Engineer: The target is an Actinomycetota protein containing a putative pyridoxamine 5'-phosphate oxidase domain.

Target sequence: MGIAPLSIPVEPHDIGQQLHDRPFSYLITVCDGRSHVVALVPEVDGAVLRFVSTGKTSRRDVEANPFVTVVWPPSETSEYSLIADGRATVNGEGLSIVVGRAVLHRPA

Starting nanobody, numbered sequentially: EVQLVESGGGLVQAGGSLRLSCAASGSVGRIAKAGWYRQAPGKQRVVVASILSSGTALYSNSVKGRFTISRDNAKNTVYLQMNSLKPEDTAVYYCWLFSSSQKLYWGQGTQVTVSS

In silico complex, binder last:
Amino acid sequence: MGIAPLSIPVEPHDIGQQLHDRPFSYLITVCDGRSHVVALVPEVDGAVLRFVSTGKTSRRDVEANPFVTVVWPPSETSEYSLIADGRATVNGEGLSIVVGRAVLHRPA
Amino acid sequence: EVQLVESGGGLVQAGGSLRLSCAASGSVGRIAKAGWYRQAPGKQRVVVASILSSGTALYSNSVKGRFTISRDNAKNTVYLQMNSLKPEDTAVYYCWLFSSSQKLYWGQGTQVTVSS
């Protein structure tokens, strides 16, 4: 058996197909060189992720720096994490993210 | 420690139906997402279905049109209605849920056996 790829590109519009068995994500926001990480579950609509509610720090970070990363860890059925990078806007008490790039990634 | 308990499994003939339930042994708060996976002996775990707090359901291709995931928020219970069962559906079925308080809970499994 050959070695499975370390990274597999995922089209942003198709990320929902990867999420059936992933209980939660980490939302990563950055401001002034400091990252903030929180475990949340987004709604998915094509290439758009929607966090209905986040903490105040996530929203403040996005207002200063809209580029975010969302990571779904490996699941019971997949050794790969899903990593999505996108541009967020504040929407009510949450965030909307347009995903620009996504990849499945596993450790070597 | 709070655990999820699956019920409703059993032996059924092909073409038949079963309804699985998944309930917590204690309080888990609001369910943000829940789902089911299954594992047959000697095989890898396989995704079945998941459901978001919005009610949006996601299904693996092998069960679309035959299985329905649902939730009862008042009872903090997740269900899997399994219709048109096939021998290939034979497995231990496990539920999981992720609460709005950011805790992940796992079930112990319930056996489903579909005879031809």

Analyst: All structures and binding effects here come from computation rather than experiment.

Engineer: The first step is S53E+S54N+Q102I. Binder Ser53 grazes target Glu43, Ser54 hydrogen-bonds to it, and Gln102 bonds to the target's Ala39 backbone. What happens?

Analyst: Affinity is expected to fall sharply, so the start remains our reference. No reliable binding pose emerges, perhaps because both hydrogen bonds are disturbed and a negative charge approaches Glu43.

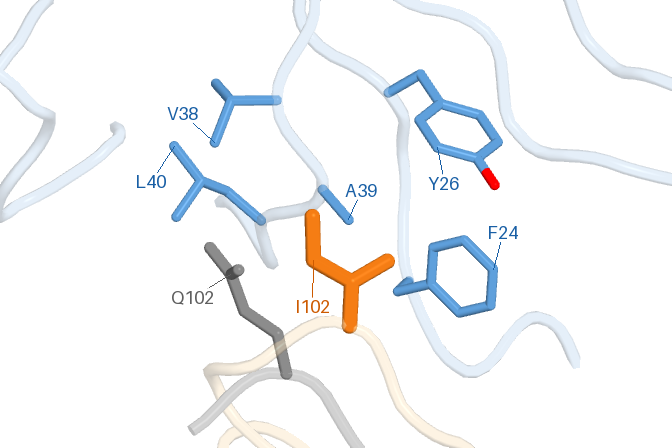
Q102I overlaid on the earlier pose near target Ala39, with the old side chain gray, the new orange and target residues blue. Each close-up shows one of several predicted models, with close polar atoms joined by dashes; only those that persist from model to model count as bonds in the text.

Engineer: And K33I+Y59Q+F98K? Lys33 in CDR1 hydrogen-bonds to the backbone of target Leu19 and Arg22. Tyr59 brushes target His20, and Phe98 in CDR3 covers target Pro23, Phe24 and Val41.

Analyst: This is expected to reduce affinity greatly, leaving no dependable pose. Isoleucine cannot supply lysine's hydrogen bonds, and Lys98 probably suits that nonpolar patch poorly.

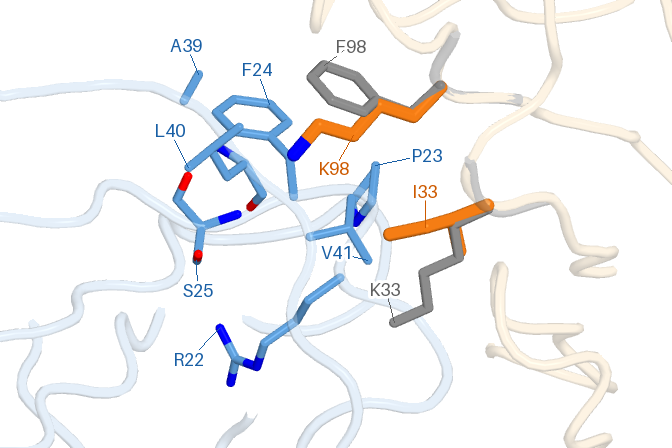
F98K+K33I on the earlier pose, near target Pro23, Phe24 and Val41.

Engineer: What about A32M+S53G? Ala32 in CDR1 rests against target Val41, while Ser53 in CDR2 skims target Glu43.

Analyst: The pair is expected to enhance affinity and becomes the reference. Met32 only grazes Val41 here and Gly53 makes no lasting contact, so the contacts don't explain the gain.

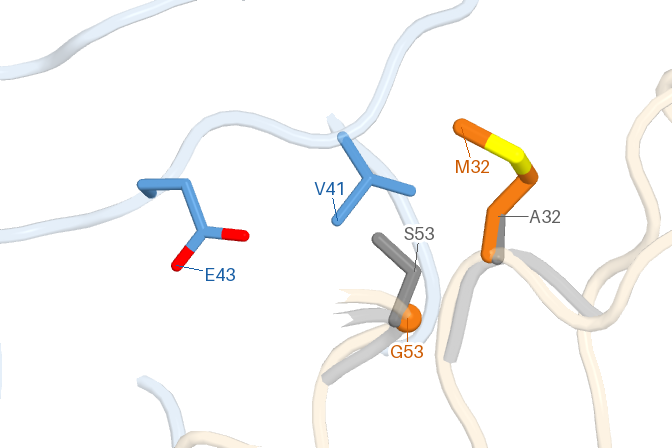
A32M+S53G beside target Val41 and Glu43.

Engineer: How does S50T+L104I fare? Ser50 in CDR2 hydrogen-bonds to the target's His20 backbone, and Leu104 in CDR3 leans on target Pro23.

Analyst: Predicted affinity drops steeply, and the binder's placement is uncertain. Both replacements branch close to the backbone, which might crowd either site.

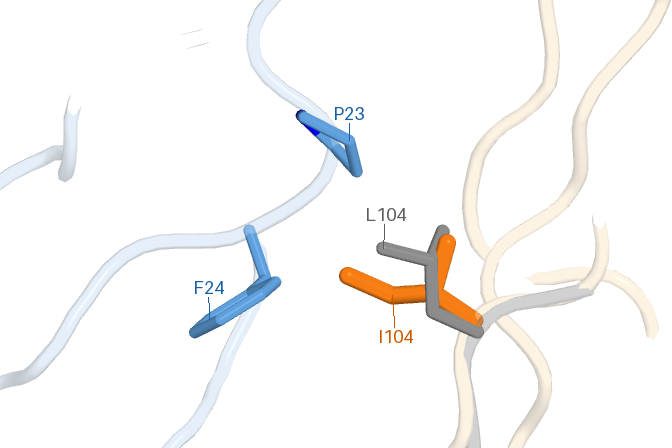
L104I on the earlier pose, near target Pro23 and Phe24.

Engineer: And K33I+L58T? Besides its hydrogen bonds, Lys33 touches target Pro23 and Val41. Leu58 in CDR2 lies against target His20.

Analyst: A large loss of affinity is expected, with no clear pose. Removing lysine's amino group is a plausible cause, though the smaller Thr58 may also cover His20 less well.

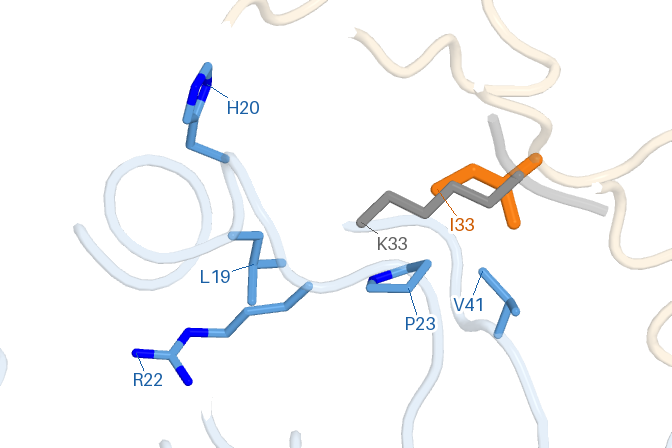
K33I beside target Leu19, Arg22 and Pro23.

Engineer: What of L58F+Y59R+F98Y? Leu58 and, faintly, Tyr59 meet target His20, while Phe98 covers the target's nonpolar patch.

Analyst: Modelled binding is far weaker, without a trustworthy pose. Tyrosine's hydroxyl may be costly to bury at 98, but its effect can't be separated from the others.

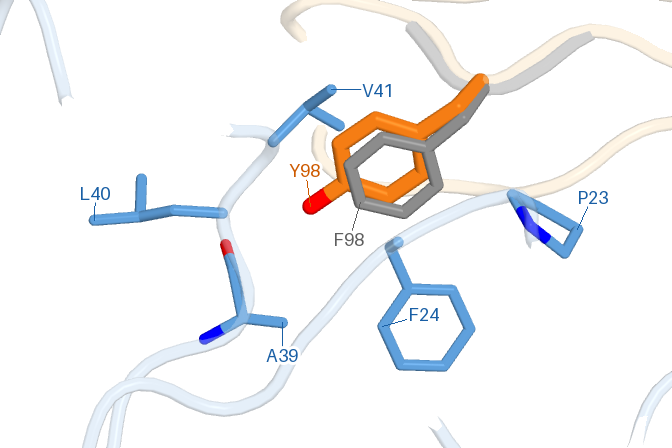
F98Y on the earlier pose, near target Pro23, Phe24 and Val41.

Engineer: Does K33Q+L58F change things? It replaces the lysine bonded to the target backbone and the leucine on target His20.

Analyst: It is expected to reduce affinity severely, and no pose is convincing. Glutamine can donate hydrogen bonds, but may lack the reach and charge to engage those backbone carbonyls.

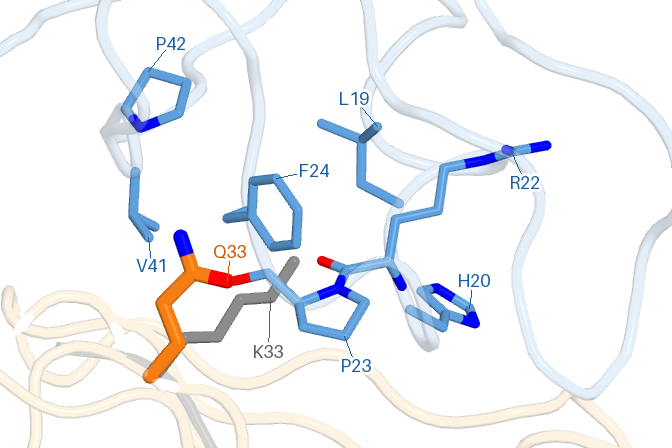
K33Q on the earlier pose, near target Leu19 and Arg22.

Engineer: And K33F+Q102I+L104W? Lys33 and Gln102 both bond to the target backbone, and Leu104 touches target Pro23.

Analyst: Much lower affinity is predicted, with the docking unresolved. Two hydrogen-bonding side chains disappear, and the bulky rings may crowd Pro23.

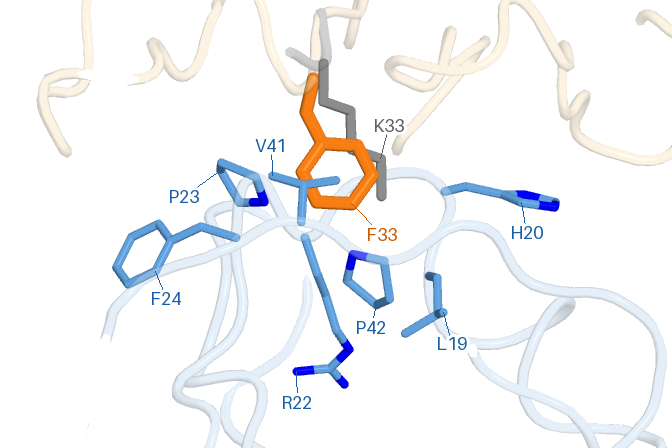
K33F on the earlier pose, near target Leu19, Arg22 and Pro23.

Engineer: What does R30S+L58Y+K103S do? Leu58 contacts target His20, whereas binder Arg30 and Lys103 have no steady partner.

Analyst: This step is expected to enhance affinity greatly and becomes the reference. Tyr58 keeps the His20 contact. Binder Phe98 gains target Ala39, while binder Val47 and Leu52 lose their packing against His20 and Glu43, respectively. An aromatic ring may suit histidine, and shedding two positive charges may matter too, but no mutation is isolated.

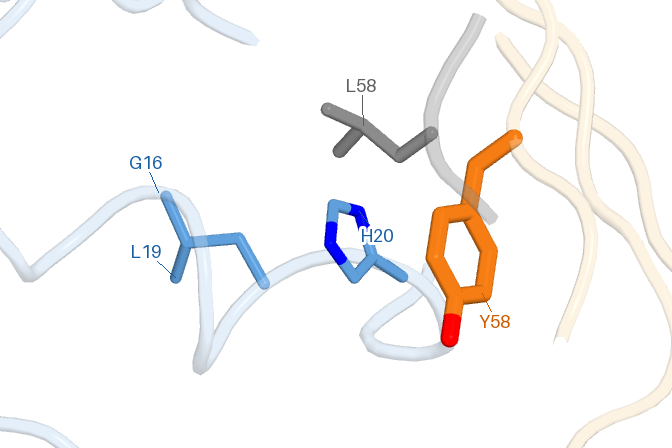
L58Y beside target Gly16, Leu19 and His20.

Engineer: How about L52A+S54P+F98W? Leu52 and Ser54 in CDR2 skim target Glu43, and Phe98 spans target Pro23, Phe24, Ala39 and Val41.

Analyst: Expected affinity falls a long way. Trp98 keeps all four partners, but Ala52 and Pro54 make no steady contact, and binder Lys33 loses Val41. The larger ring might displace the lysine, or proline might distort CDR2.

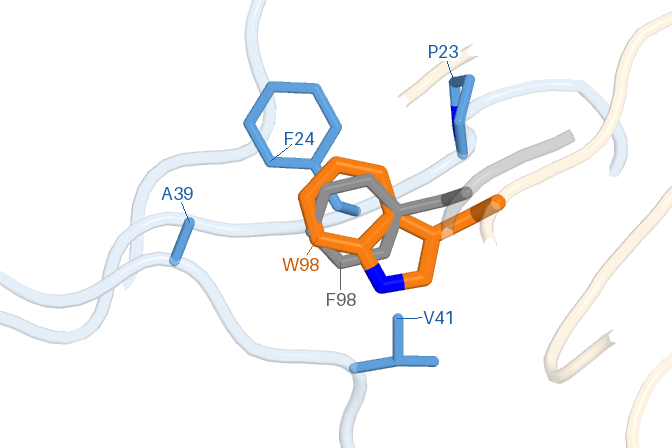
F98W beside target Pro23, Phe24, Ala39 and Val41.

Engineer: And S50K+Y58A+L104I? Ser50 and Tyr58 hold target His20, with Leu104 on target Pro23.

Analyst: These are expected to reduce affinity markedly, and no reliable complex appears. Lysine may not fit serine's space, while alanine removes the ring against His20.

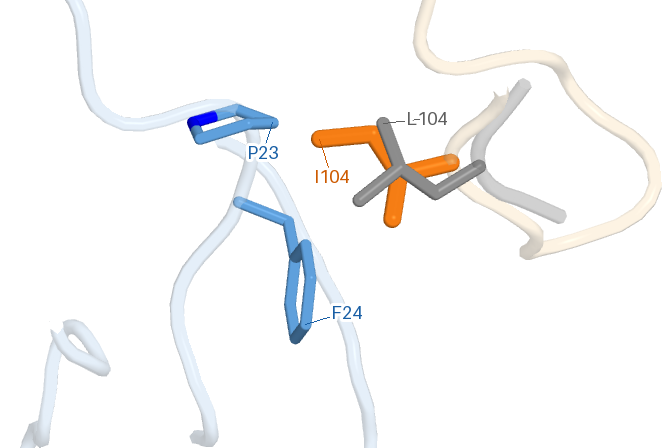
L104I on the earlier pose, beside target Pro23 and Phe24.

Engineer: What follows from K33D+Y58Q+L104M? The old residues engage the target stretch from Leu19 to Pro23.

Analyst: Binding is predicted to weaken drastically, with no settled pose. Short, negative aspartate is probably a poor partner for the carbonyl oxygens that lysine reaches.

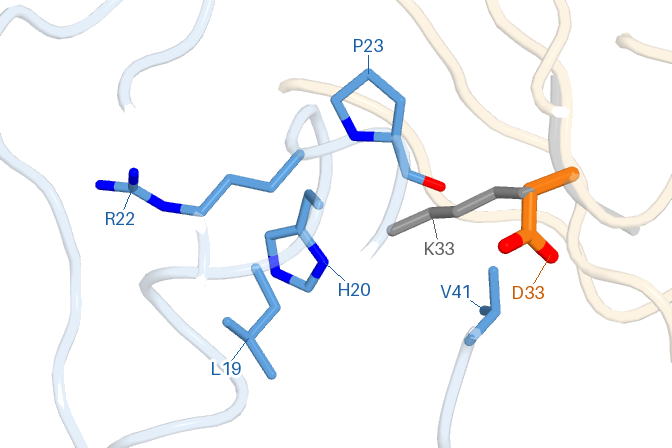
K33D on the earlier pose, near target Leu19 and Arg22.

Engineer: And S54H+Y58H+F98E? Ser54 grazes target Glu43, Tyr58 meets target His20, and Phe98 occupies the nonpolar patch.

Analyst: Computed affinity is far lower and the pose is uncertain. Burying glutamate's charge among nonpolar side chains is a likely penalty, though the histidines may contribute.

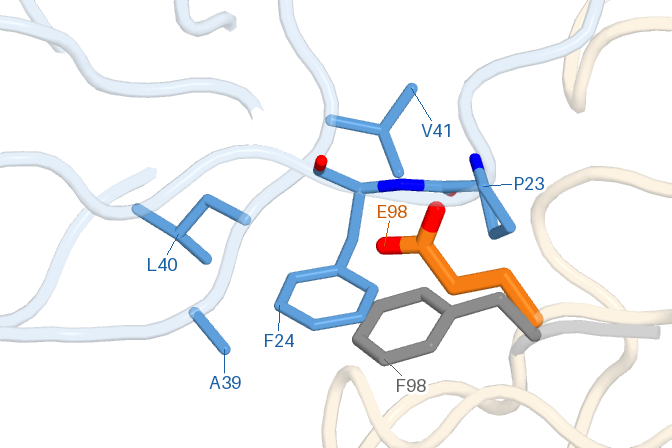
F98E on the earlier pose, near target Pro23, Phe24 and Val41.

Engineer: How does L52I+Y58F+L104M compare? Leu52 brushes target Val41 and Glu43, while Tyr58 and Leu104 rest on target His20 and Pro23.

Analyst: Affinity is expected to stay about level, so the reference stands. Ile52 rests against Glu43, and Phe58 and Met104 retain the old partners. The hydroxyl at 58 seems dispensable, and earlier losses involving Phe58 or Met104 probably owe more to their accompanying mutations.

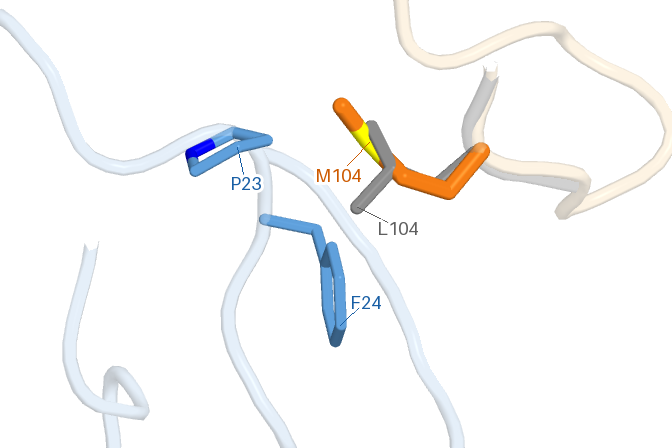
L104M beside target Pro23 and Phe24.

Engineer: What about S101D+Q102E in CDR3? Ser101 has no steady contact, and Gln102 bonds to the target's Ala39 backbone.

Analyst: Predicted affinity is essentially unchanged, and the reference is kept. Asp101 stays free, while Glu102 only brushes Ala39, suggesting that this hydrogen bond contributes little.

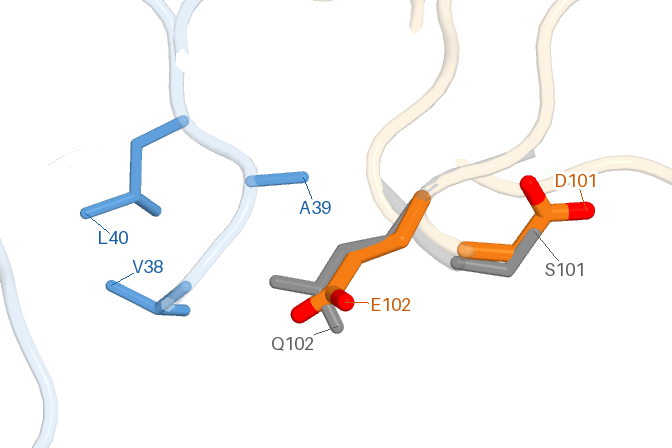
Q102E+S101D near target Val38, Ala39 and Leu40.

Engineer: And M32W+S50Q? Met32 now lies against target Val41, and Ser50 bonds to the target's His20 backbone.

Analyst: The pair is expected to reduce affinity substantially, yielding no credible pose. Both side chains grow, so either could cause crowding.

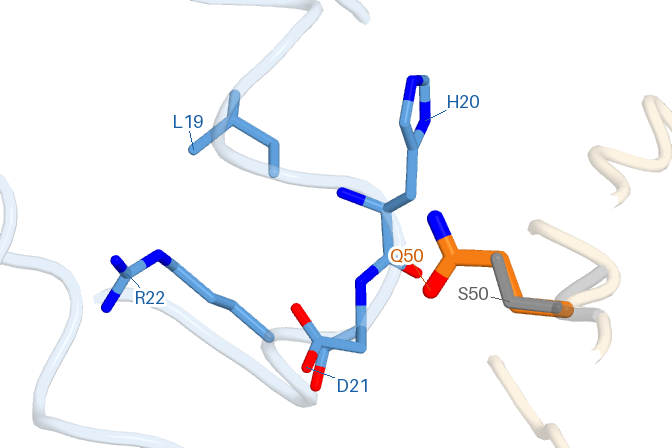
S50Q on the earlier pose, near target His20 and Asp21.

Engineer: What happens with W96I+F98Q? Trp96 in CDR3 covers target Asp21 and Pro23, and Phe98 shares Pro23.

Analyst: A steep decline in affinity is predicted, without a dependable placement. Losing both rings probably strips away much of the packing around Pro23.

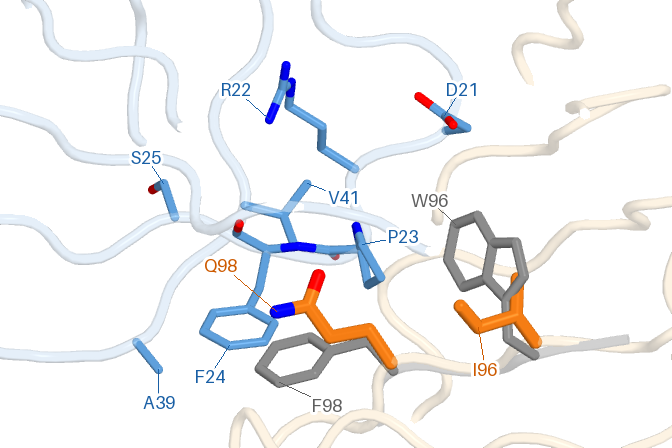
F98Q+W96I on the earlier pose, near target Asp21, Pro23 and Phe24.

Engineer: And L52F+F98V+L104K? Leu52 skims target Val41 and Glu43, while Phe98 and Leu104 both contact target Pro23.

Analyst: Much weaker binding is expected, and the pose is unresolved. Valine may underfill the patch, while lysine brings charge next to proline's nonpolar ring.

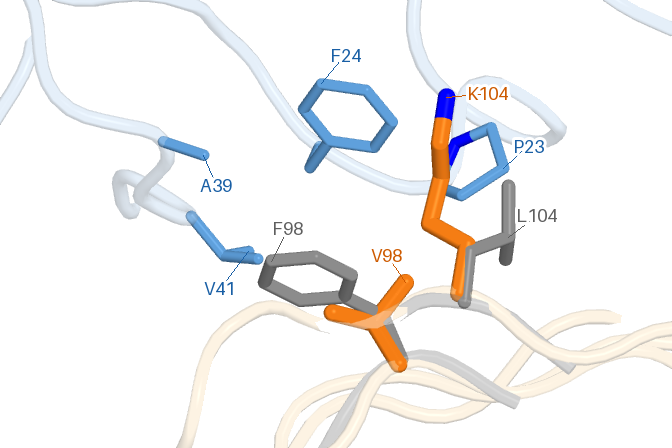
F98V+L104K on the earlier pose, near target Pro23 and Phe24.

Engineer: How about K33E+Y58H+Q102W? Lys33 and Gln102 bond to the target backbone, and Tyr58 touches target His20.

Analyst: This is expected to reduce affinity heavily, with no clear pose. Glutamate cannot donate lysine's hydrogen bonds, a plausible cause given the loss in every step replacing Lys33.

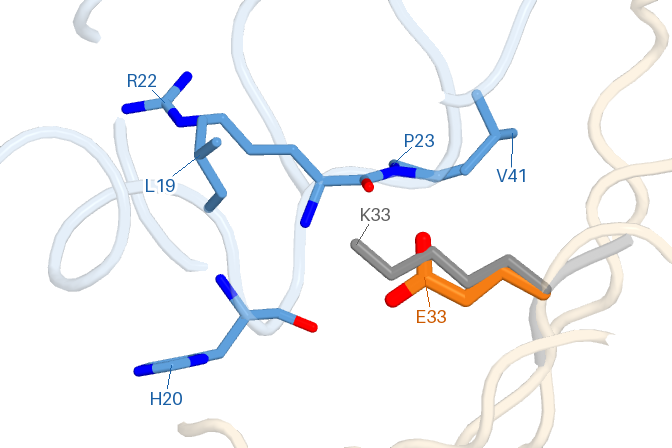
K33E on the earlier pose, near target Leu19 and Arg22.

Engineer: Which design comes out best?

Analyst: The one carrying A32M+S53G and R30S+L58Y+K103S. Its predicted affinity is far above the start's, with moderate confidence in the modelled interface.

Final sequence: EVQLVESGGGLVQAGGSLRLSCAASGSVGSIMKAGWYRQAPGKQRVVVASILGSGTAYYSNSVKGRFTISRDNAKNTVYLQMNSLKPEDTAVYYCWLFSSSQSLYWGQGTQVTVSS

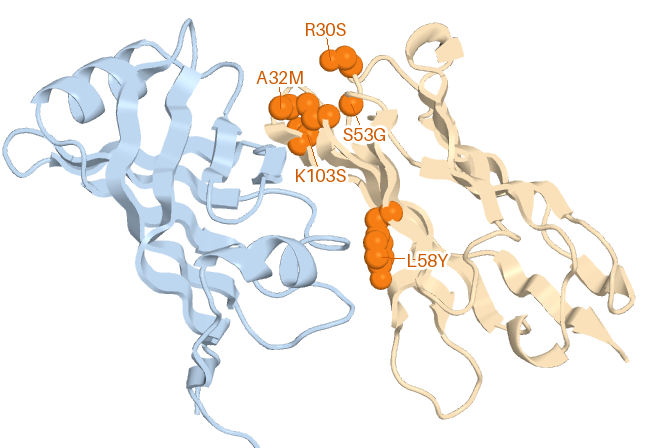
The final complex, with the target pale blue, the binder pale orange and side chains differing from the start as orange spheres.

Engineer: What does this target want from a binder?

Analyst: The predictions favor gripping the target's Leu19 to Phe24 stretch. Binder Lys33 and a small Ser50 supply hydrogen bonds to its backbone. Binder Trp96, Phe98 and leucine or methionine at 104 surround target Pro23, while tyrosine or phenylalanine at 58 meets target His20. Framework Tyr37, Arg45 and Trp106 contact target Glu76, the arginine through a salt bridge, though none is varied.

Binder positions 101 and 102 appear more tolerant, and the favored design has Met32, Gly53 and serines at 30 and 103. The predictions disfavor replacing Lys33, enlarging Ser50 or exchanging Phe98, even for another aromatic. Each warning is an inference, since those mutations always come with others.